# Side-chain swaps in a minibinder against a YciI family protein

An exposed isoleucine, a hydrophobic side chain among largely polar and charged neighbours, marked the site on the target, a YciI family protein from Pantoea. An 85-residue helical minibinder was modelled against this surface. All structures and effects on binding described here were inferred by computation, and none was observed experimentally.

Target sequence: MLYAITLTYLHNQDELAHHTAGHKKWLADNIVSGNIIFAGPRVDGTGGYILANYPDDDAVKIALSEDPFILHNLVSVQTDAVIAAIAAEPFASHWAKEAVSLSIK

Starting binder: SLSEEELRLLERLFEHFIRRRPRFRRLFERFERDPGSDELDREFREALFERFAANRSEFARRVRRILRAASEEDIRRALLRVRER

Computed backbone of the complex, before any changes:
Amino acid sequence: MLYAITLTYLHNQDELAHHTAGHKKWLADNIVSGNIIFAGPRVDGTGGYILANYPDDDAVKIALSEDPFILHNLVSVQTDAVIAAIAAEPFASHWAKEAVSLSIK
Amino acid sequence: SLSEEELRLLERLFEHFIRRRPRFRRLFERFERDPGSDELDREFREALFERFAANRSEFARRVRRILRAASEEDIRRALLRVRER
């Protein structure tokens, strides 16, 4: 199941620098495990976005519990479970096998 | 004993950490060789408590509550479900 995860910085960002390395390691570990598809900062500067693949809500909560940003209350988290009904190749073949797949021309 | 929902969470916890942490992977390898070992349930429980000890979230409190309530058989049942995958 796909999860759209929005991280929003809480009031004081000075502490973020202390945990940036740990946050990046957490991202890398979850990319290597095949769970995080991509992550990046939101253009408006309010936080980050993560698209991920986890079997259920509990699996995503467990993974998020290890992010230093979340552990240290530096971000709020919104998680939306998404059914991949339609997707472009090659995304469909890797992360949305149940979707109707369409080839990019 | 744990509810089915609690047992599923415990299964997910083990699956997560076994894939990512050398300590959990080594414990699981011992479990696969000798599922009946009495000390394995304690070692898995302690390892999970350590991962959540400093975490103050409501989710971490739920995990610790489940780990305190889980029987030796509950731990073994969760590990068997991980192995069956």
């Amino acid at each position: 199941m796909l999860y759209a995860i929005t991280l929003t910085y809480l009031h004081n960002q000075d502490e973020l620098a202390h945990h940036t390395a740990g946050h990046k390691k957490w991202l890398a570990d979850n990319i290597v495990s095949g769970n995080i598809i991509f992550a990046g900062p939101r253009v408006d500067g309010t936080g980050g976005y993560i698209l991920a693949n986890y079997p259920d809500d509990d699996a995503v909560k467990i993974a998020l519990s290890e992010d230093p940003f979340i552990l240290h209350n530096l971000v709020s988290v919104q998680t939306d479970a998404v059914i991949a009904a339609i997707a472009a190749e090659p995304f469909a073949s890797h992360w949305a096998k149940e979707a109707v797949s369409l080839s990019i021309k | 004993s744990l509810s089915e929902e609690e047992l599923r969470l415990l299964e997910r916890l083990f699956e997560h950490f076994i894939r990512r942490r050398p300590r959990f992977r080594r414990l699981f390898e011992r479990f696969e060789r000798d599922p009946g070992s009495d000390e394995l349930d304690r070692e898995f429980r302690e390892a999970l408590f350590e991962r959540f000890a400093a975490n103050r979230s409501e989710f971490a409190r739920r995990v610790r509550r489940i780990l305190r309530a889980a029987s030796e058989e509950d731990i073994r049942r969760a590990l068997l479900r991980v192995r069956e995958r």

The target isoleucine, Ile62, was surrounded by binder Leu9, Leu13 and His16 of helix 1 and Phe59 of helix 4. Around them, binder arginines paired with target Asp56, Asp58 and Glu66. Each candidate was made from, and compared with, the best design so far, called the incumbent.

## L13V and L48F

Swapping in L13V and L48F left computed binding about level, and the starting design stayed. The smaller valine still reached target Ile62, while position 48 in binder helix 3 made no lasting contact with either side chain. Elsewhere, binder Arg56 gained hydrogen bonds to the target backbone at Leu71 and His72, while binder Leu9 lost target Ile62.

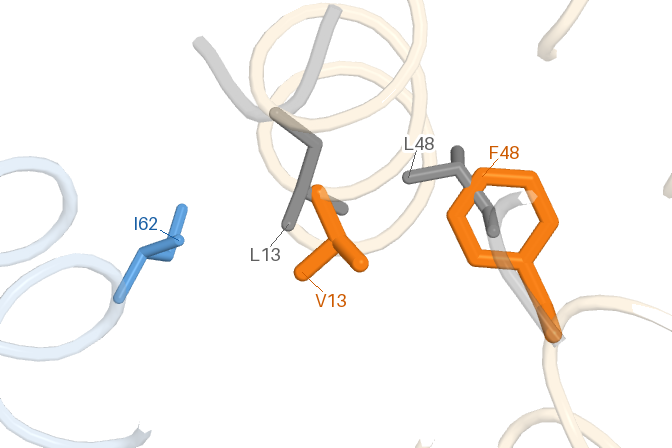
L13V and L48F with target Ile62; in close-ups, old side chains are gray, new ones orange and target residues blue. In every panel, a dashed line is a polar contact in that particular model; only those that persist from model to model count as bonds in the text.

## L9S and A54F

The candidate with L9S and A54F came out behind in the prediction. Binder Leu9 had rested against target Asp58 and Ile62, and loop residue Ala54 had grazed target Leu71. Afterwards the binder could not be placed reliably. Serine may have removed useful hydrophobic cover, but neither swap was tested alone.

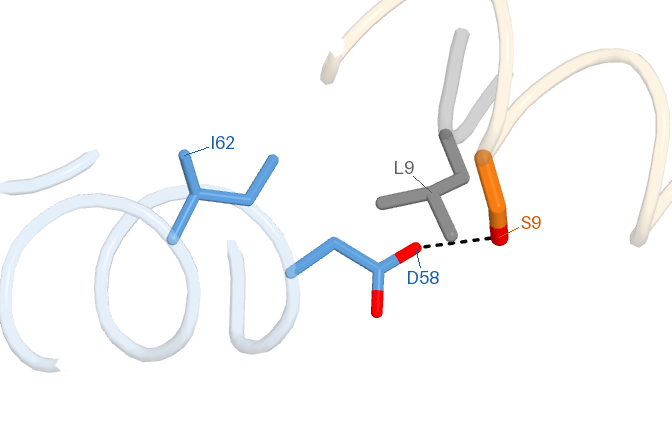
L9S beside target Asp58 and Ile62.

## L9I and R62M

L9I with R62M gave a predicted loss. Isoleucine altered the branching next to target Asp58 and Ile62, and methionine removed the charge with which Arg62, in binder helix 4, had paired with that aspartate. The resulting complex was too uncertain to show which change mattered.

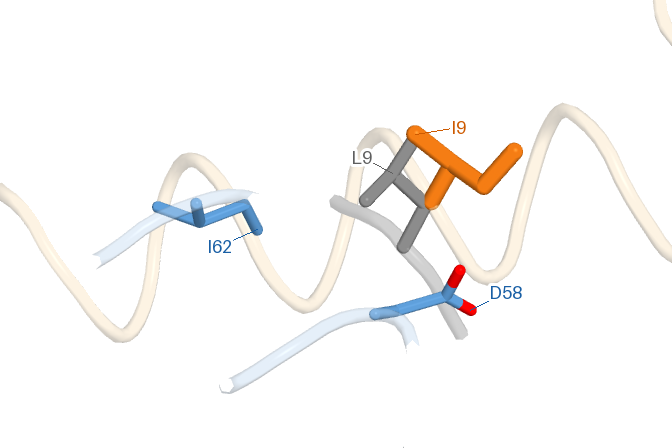
L9I beside target Asp58 and Ile62.

## N55S and F59A

Computed binding went down with N55S and F59A. Binder loop residue Asn55 had lain against target Leu71, and Phe59 had covered target Lys61, Ile62 and Ser65. No dependable arrangement emerged, perhaps because shortening both side chains removed too much contact surface.

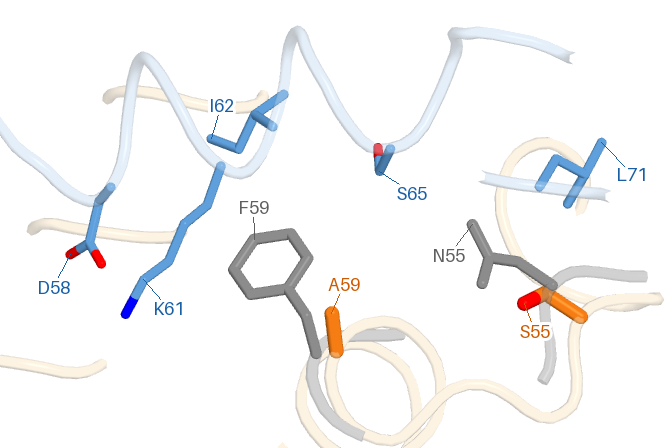
F59A and N55S, laid onto the earlier design's pose, with target Asp58, Lys61, Ile62, Ser65 and Leu71.

## L9F and R21S

Together, L9F and R21S produced a predicted loss. The first put an aromatic ring where leucine had met target Asp58 and Ile62, and the second removed a binder loop arginine that had paired with target Glu66. With the binder's placement unresolved, crowding and lost charge both remained plausible causes.

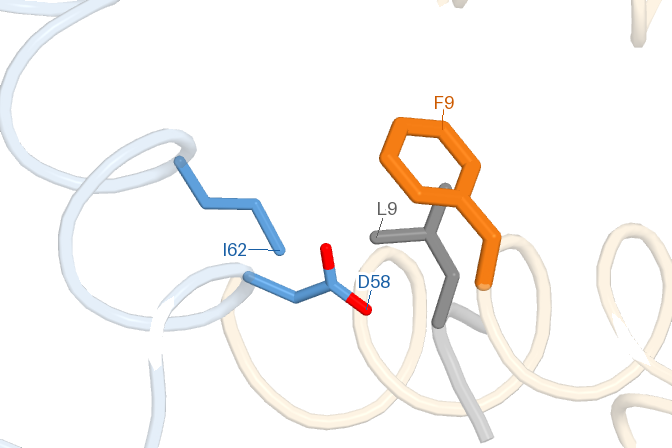
L9F near target Asp58 and Ile62.

## N55Y

N55Y made no appreciable difference to the prediction and was not kept. Tyrosine extended this loop position's contact from target Leu71 to Ser65 and Ile70 as well. However, binder Phe59 lost target Ser65 and binder Leu9 lost target Ile62, which may have offset the added surface.

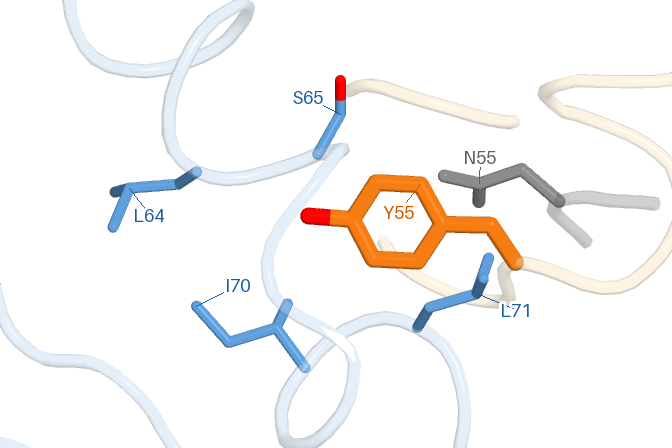
N55Y among target Leu64, Ser65, Ile70 and Leu71.

## L13W

With L13W, computed binding went down. The helix 1 leucine had sat against target Ile62, whereas the tryptophan candidate found no well-defined position on the target. The bulky indole was probably too large for the space between the helices.

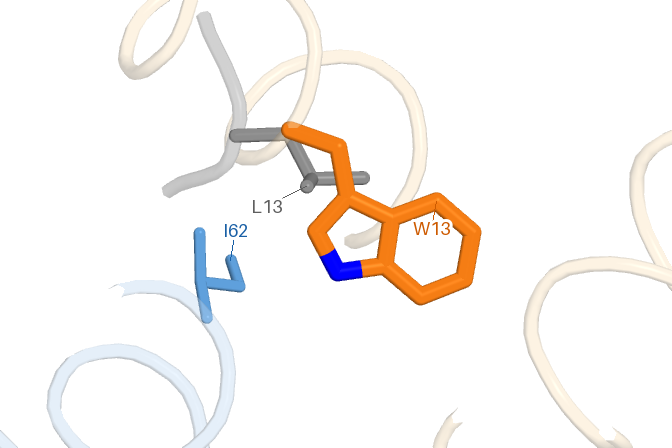
L13W facing target Ile62.

## F59T

F59T brought a large predicted gain, and this candidate became the incumbent. Threonine in helix 4 kept the contacts with target Ile62 and Ser65 but gave up Lys61. Meanwhile, binder Arg21 exchanged target Glu66 for Asp29, coming near the like-charged target Lys25. A compact side chain bearing a methyl and a hydroxyl may have suited the adjacent isoleucine and serine better than a phenyl ring did.

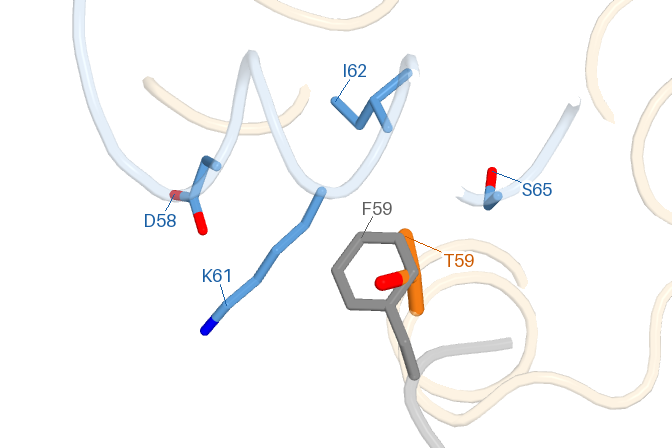
F59T with target Asp58, Lys61, Ile62 and Ser65.

## F52M and R62E

The pair F52M and R62E fell behind the new incumbent in the prediction. Methionine in helix 3 only brushed target Ser65, as phenylalanine had. The charge reversal moved the salt bridge of binder position 62 from target Asp58 to Lys61. Among other shifts, binder Arg20 and Arg21 lost their links to target Ser33 and Asp29, respectively, so the cost may have arisen away from either swap.

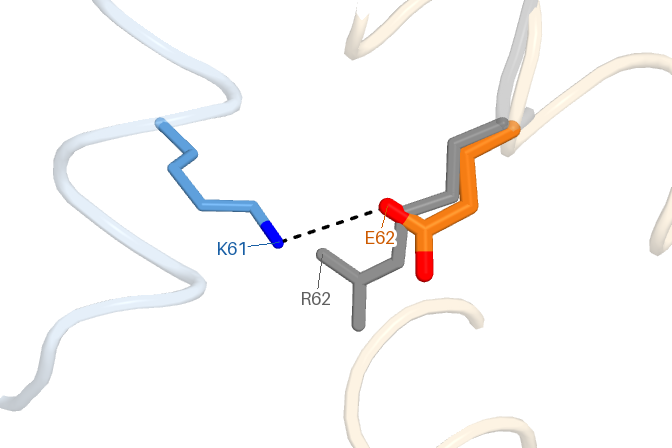
R62E and target Lys61, with the old binder laid onto the new pose.

## F52V

A predicted loss followed F52V. Binder Phe52 had made only glancing contact with target Ser65, and valine made none that persisted. So small a change hardly explained the result, although the ring may have supported the binder's own fold.

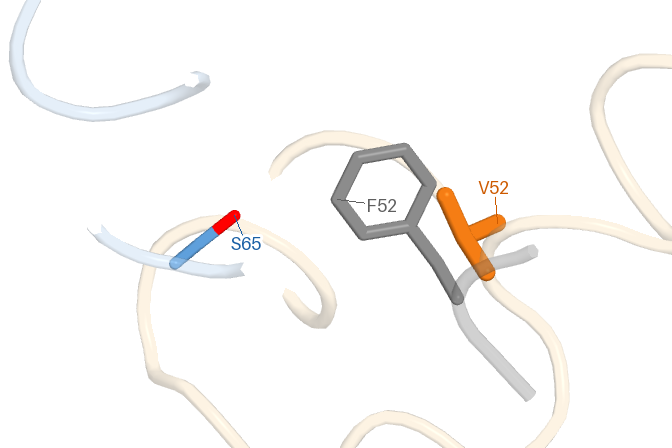
F52V near target Ser65.

## R19E

Computed binding was essentially unchanged by R19E, and the incumbent stood. Arg19 in binder helix 1 had leaned on target Ser33, whereas glutamate had no stable partner. Neighbouring Arg20 lost its hydrogen bonds to target Asn30 and Ser33, possibly balanced by a new backbone hydrogen bond between binder Arg56 and target Leu71.

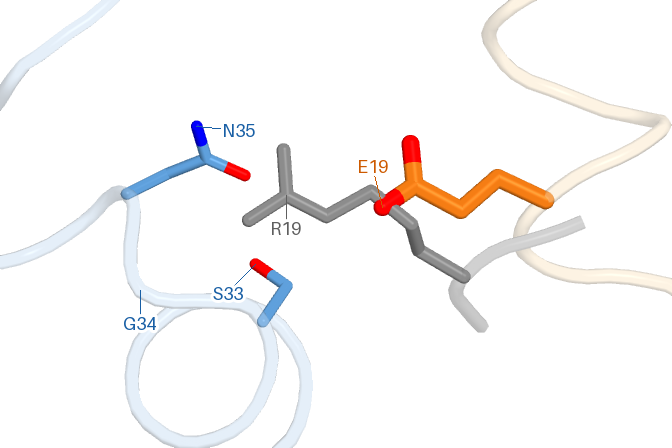
R19E beside target Ser33, Gly34 and Asn35.

## N55T

N55T sent computed binding sharply down. In the incumbent, binder Asn55 had hydrogen-bonded to the backbone of target Ser65, but threonine merely skimmed target Leu71. The shorter, branched side chain probably could not reach that backbone. Tyrosine, tolerated here in the starting design, may have compensated through broader contact.

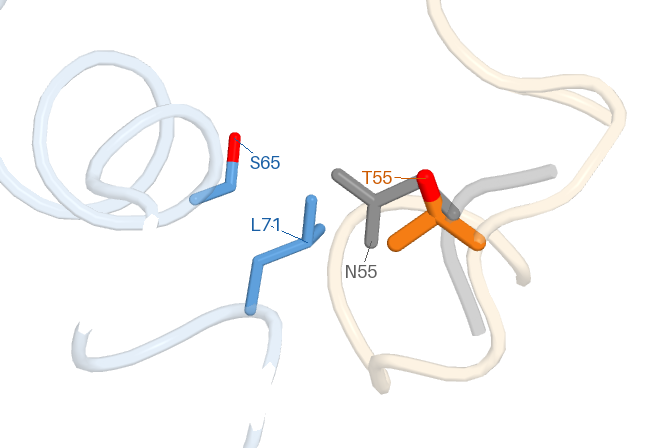
N55T with target Ser65 and Leu71.

## R19Q and R56E

The candidate combining R19Q and R56E came out ahead in the prediction, and both swaps were carried forward. Glutamine preserved the contact with target Ser33, while the loop glutamate lightly touched target Leu71 where arginine had held no consistent contact. These contacts did not explain the gain. Reducing the binder's positive charge may have helped, but neither swap could be credited alone.

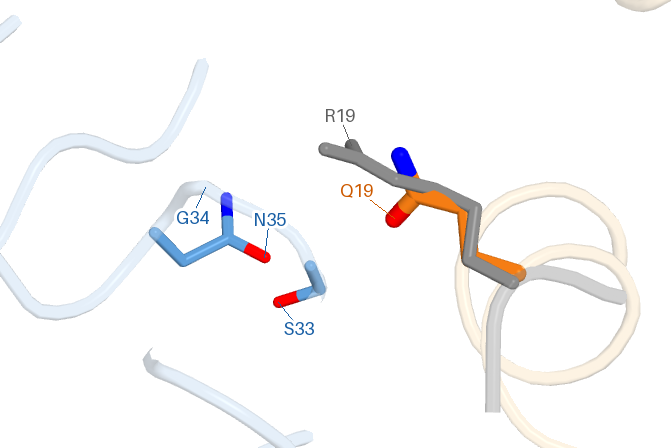
R19Q beside target Ser33, Gly34 and Asn35.

## Q19Y

Q19Y led to a predicted loss. Binder Gln19 had lain against target Ser33, and tyrosine did not maintain that contact. Since glutamate had earlier lost the same contact without evident cost, this was at most a partial explanation.

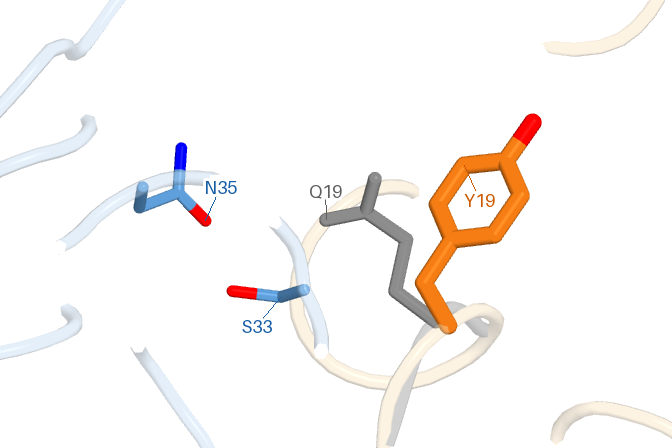
Q19Y near target Ser33 and Asn35.

## L13A

Computed binding went up with L13A, which joined the incumbent. Alanine still touched target Ile62, and binder Arg12, Phe52 and Thr59 gained contacts with target Asp58, Ile62 and Lys61, respectively. Binder Asn55 lost target Leu71, and binder Arg62 lost its salt bridge to target Asp58. A methyl group plausibly let the helices settle closer, consistent with tryptophan's predicted loss and the level result for valine alongside L48F.

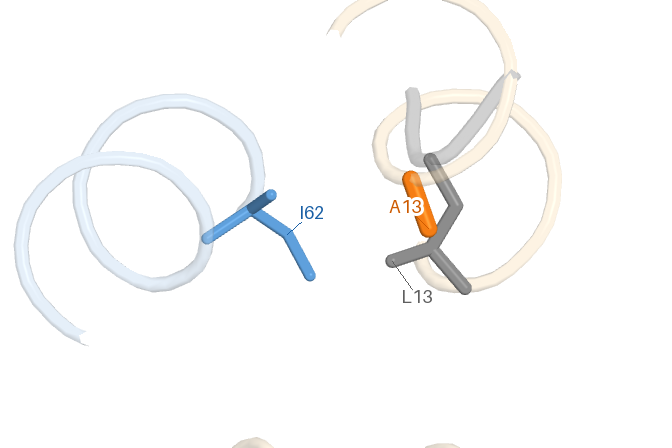
L13A facing target Ile62.

## R12L and F17S

R12L with F17S caused a large predicted loss. In binder helix 1, Arg12 had stretched across target Pro55, Asp56, Asp58 and Ala59, forming a salt bridge with Asp56, while Phe17 had rested on target Glu66. With both the charge and the ring removed, the candidate could not be positioned with any certainty.

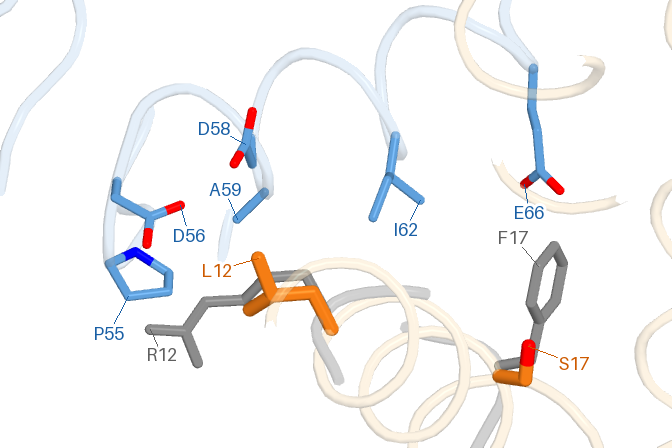
R12L and F17S with target Pro55, Asp56, Asp58, Ala59, Ile62 and Glu66.

## R20E

The R20E candidate came out far behind in the prediction. Arg20 in binder helix 1 had hydrogen-bonded to target Asn30, Ser33 and Asn35, whereas glutamate scarcely reached Ser33. This polar cluster appeared to favor a long hydrogen-bond donor, a role the shorter carboxylate could not fill.

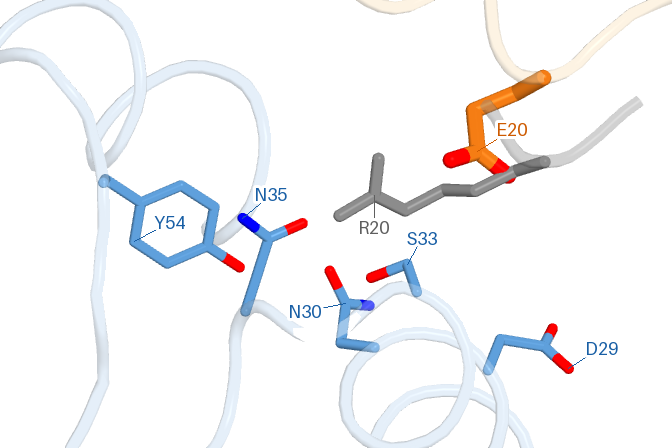
R20E among target Asp29, Asn30, Ser33, Asn35 and Tyr54.

## T59W

Computed binding fell steeply with T59W. Threonine had met target Lys61, Ile62 and Ser65, and tryptophan traded Ser65 for Asp58. Binder Leu9, Ala13 and Phe52 all lost contact with target Ile62, suggesting that the indole propped the interface open. That reading agreed with the earlier preference for threonine over phenylalanine.

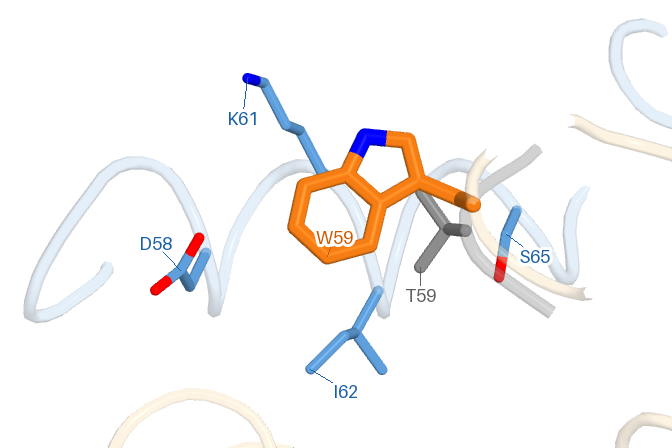
T59W with target Asp58, Lys61, Ile62 and Ser65.

## R12L

On its own, R12L gave a large predicted loss. Leucine retained target Asp58 and Ala59 but lost Pro55 and the salt bridge to Asp56, and binder Ala13 and Phe52 parted from target Ile62. New salt bridges from binder Arg8 and Arg62 to target Asp56 and Asp58 did not compensate, suggesting that arginine's reach and charge were needed at this particular position.

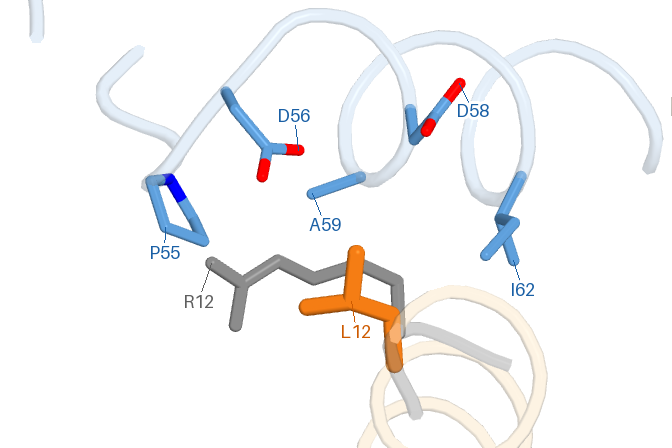
R12L with target Pro55, Asp56, Asp58, Ala59 and Ile62.

## L13A, R19Q, R56E and F59T combined

The best design overall carried these four swaps. It came out far ahead of the starting binder in the prediction, and its interface was modelled with confidence.

Final binder: SLSEEELRLLERAFEHFIQRRPRFRRLFERFERDPGSDELDREFREALFERFAANESETARRVRRILRAASEEDIRRALLRVRER

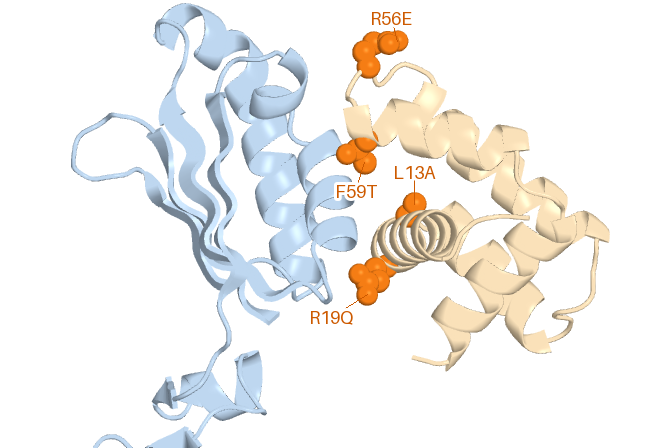
The whole final complex, with the target pale blue, the binder pale orange and side chains that differ from the start as orange spheres.

For this target, the predictions favored a close fit around Ile62, supplied by binder Leu9, Ala13, His16, Phe52 and Thr59. Small side chains did best at binder positions 13 and 59, although alanine at 59 fell behind when paired with N55S. Phenylalanine was preferred at 52. Leucine was never bettered at 9, but its replacements were tested only alongside other swaps.

Around that centre, the predictions favored binder Arg12 reaching target Asp56, binder Arg20 donating hydrogen bonds to target Asn30, Ser33 and Asn35, and binder Asn55 meeting the backbone of target Ser65. Binder His16, Phe17 and Arg51 engaged target Glu66, though none was varied alone, and binder Gln19 and Glu56 were favored as a pair. The changes to avoid, by prediction, were tryptophan at binder position 13, aromatic bulk at 59, threonine at 55, and shorter neutral or acidic replacements such as leucine at 12 and glutamate at 20.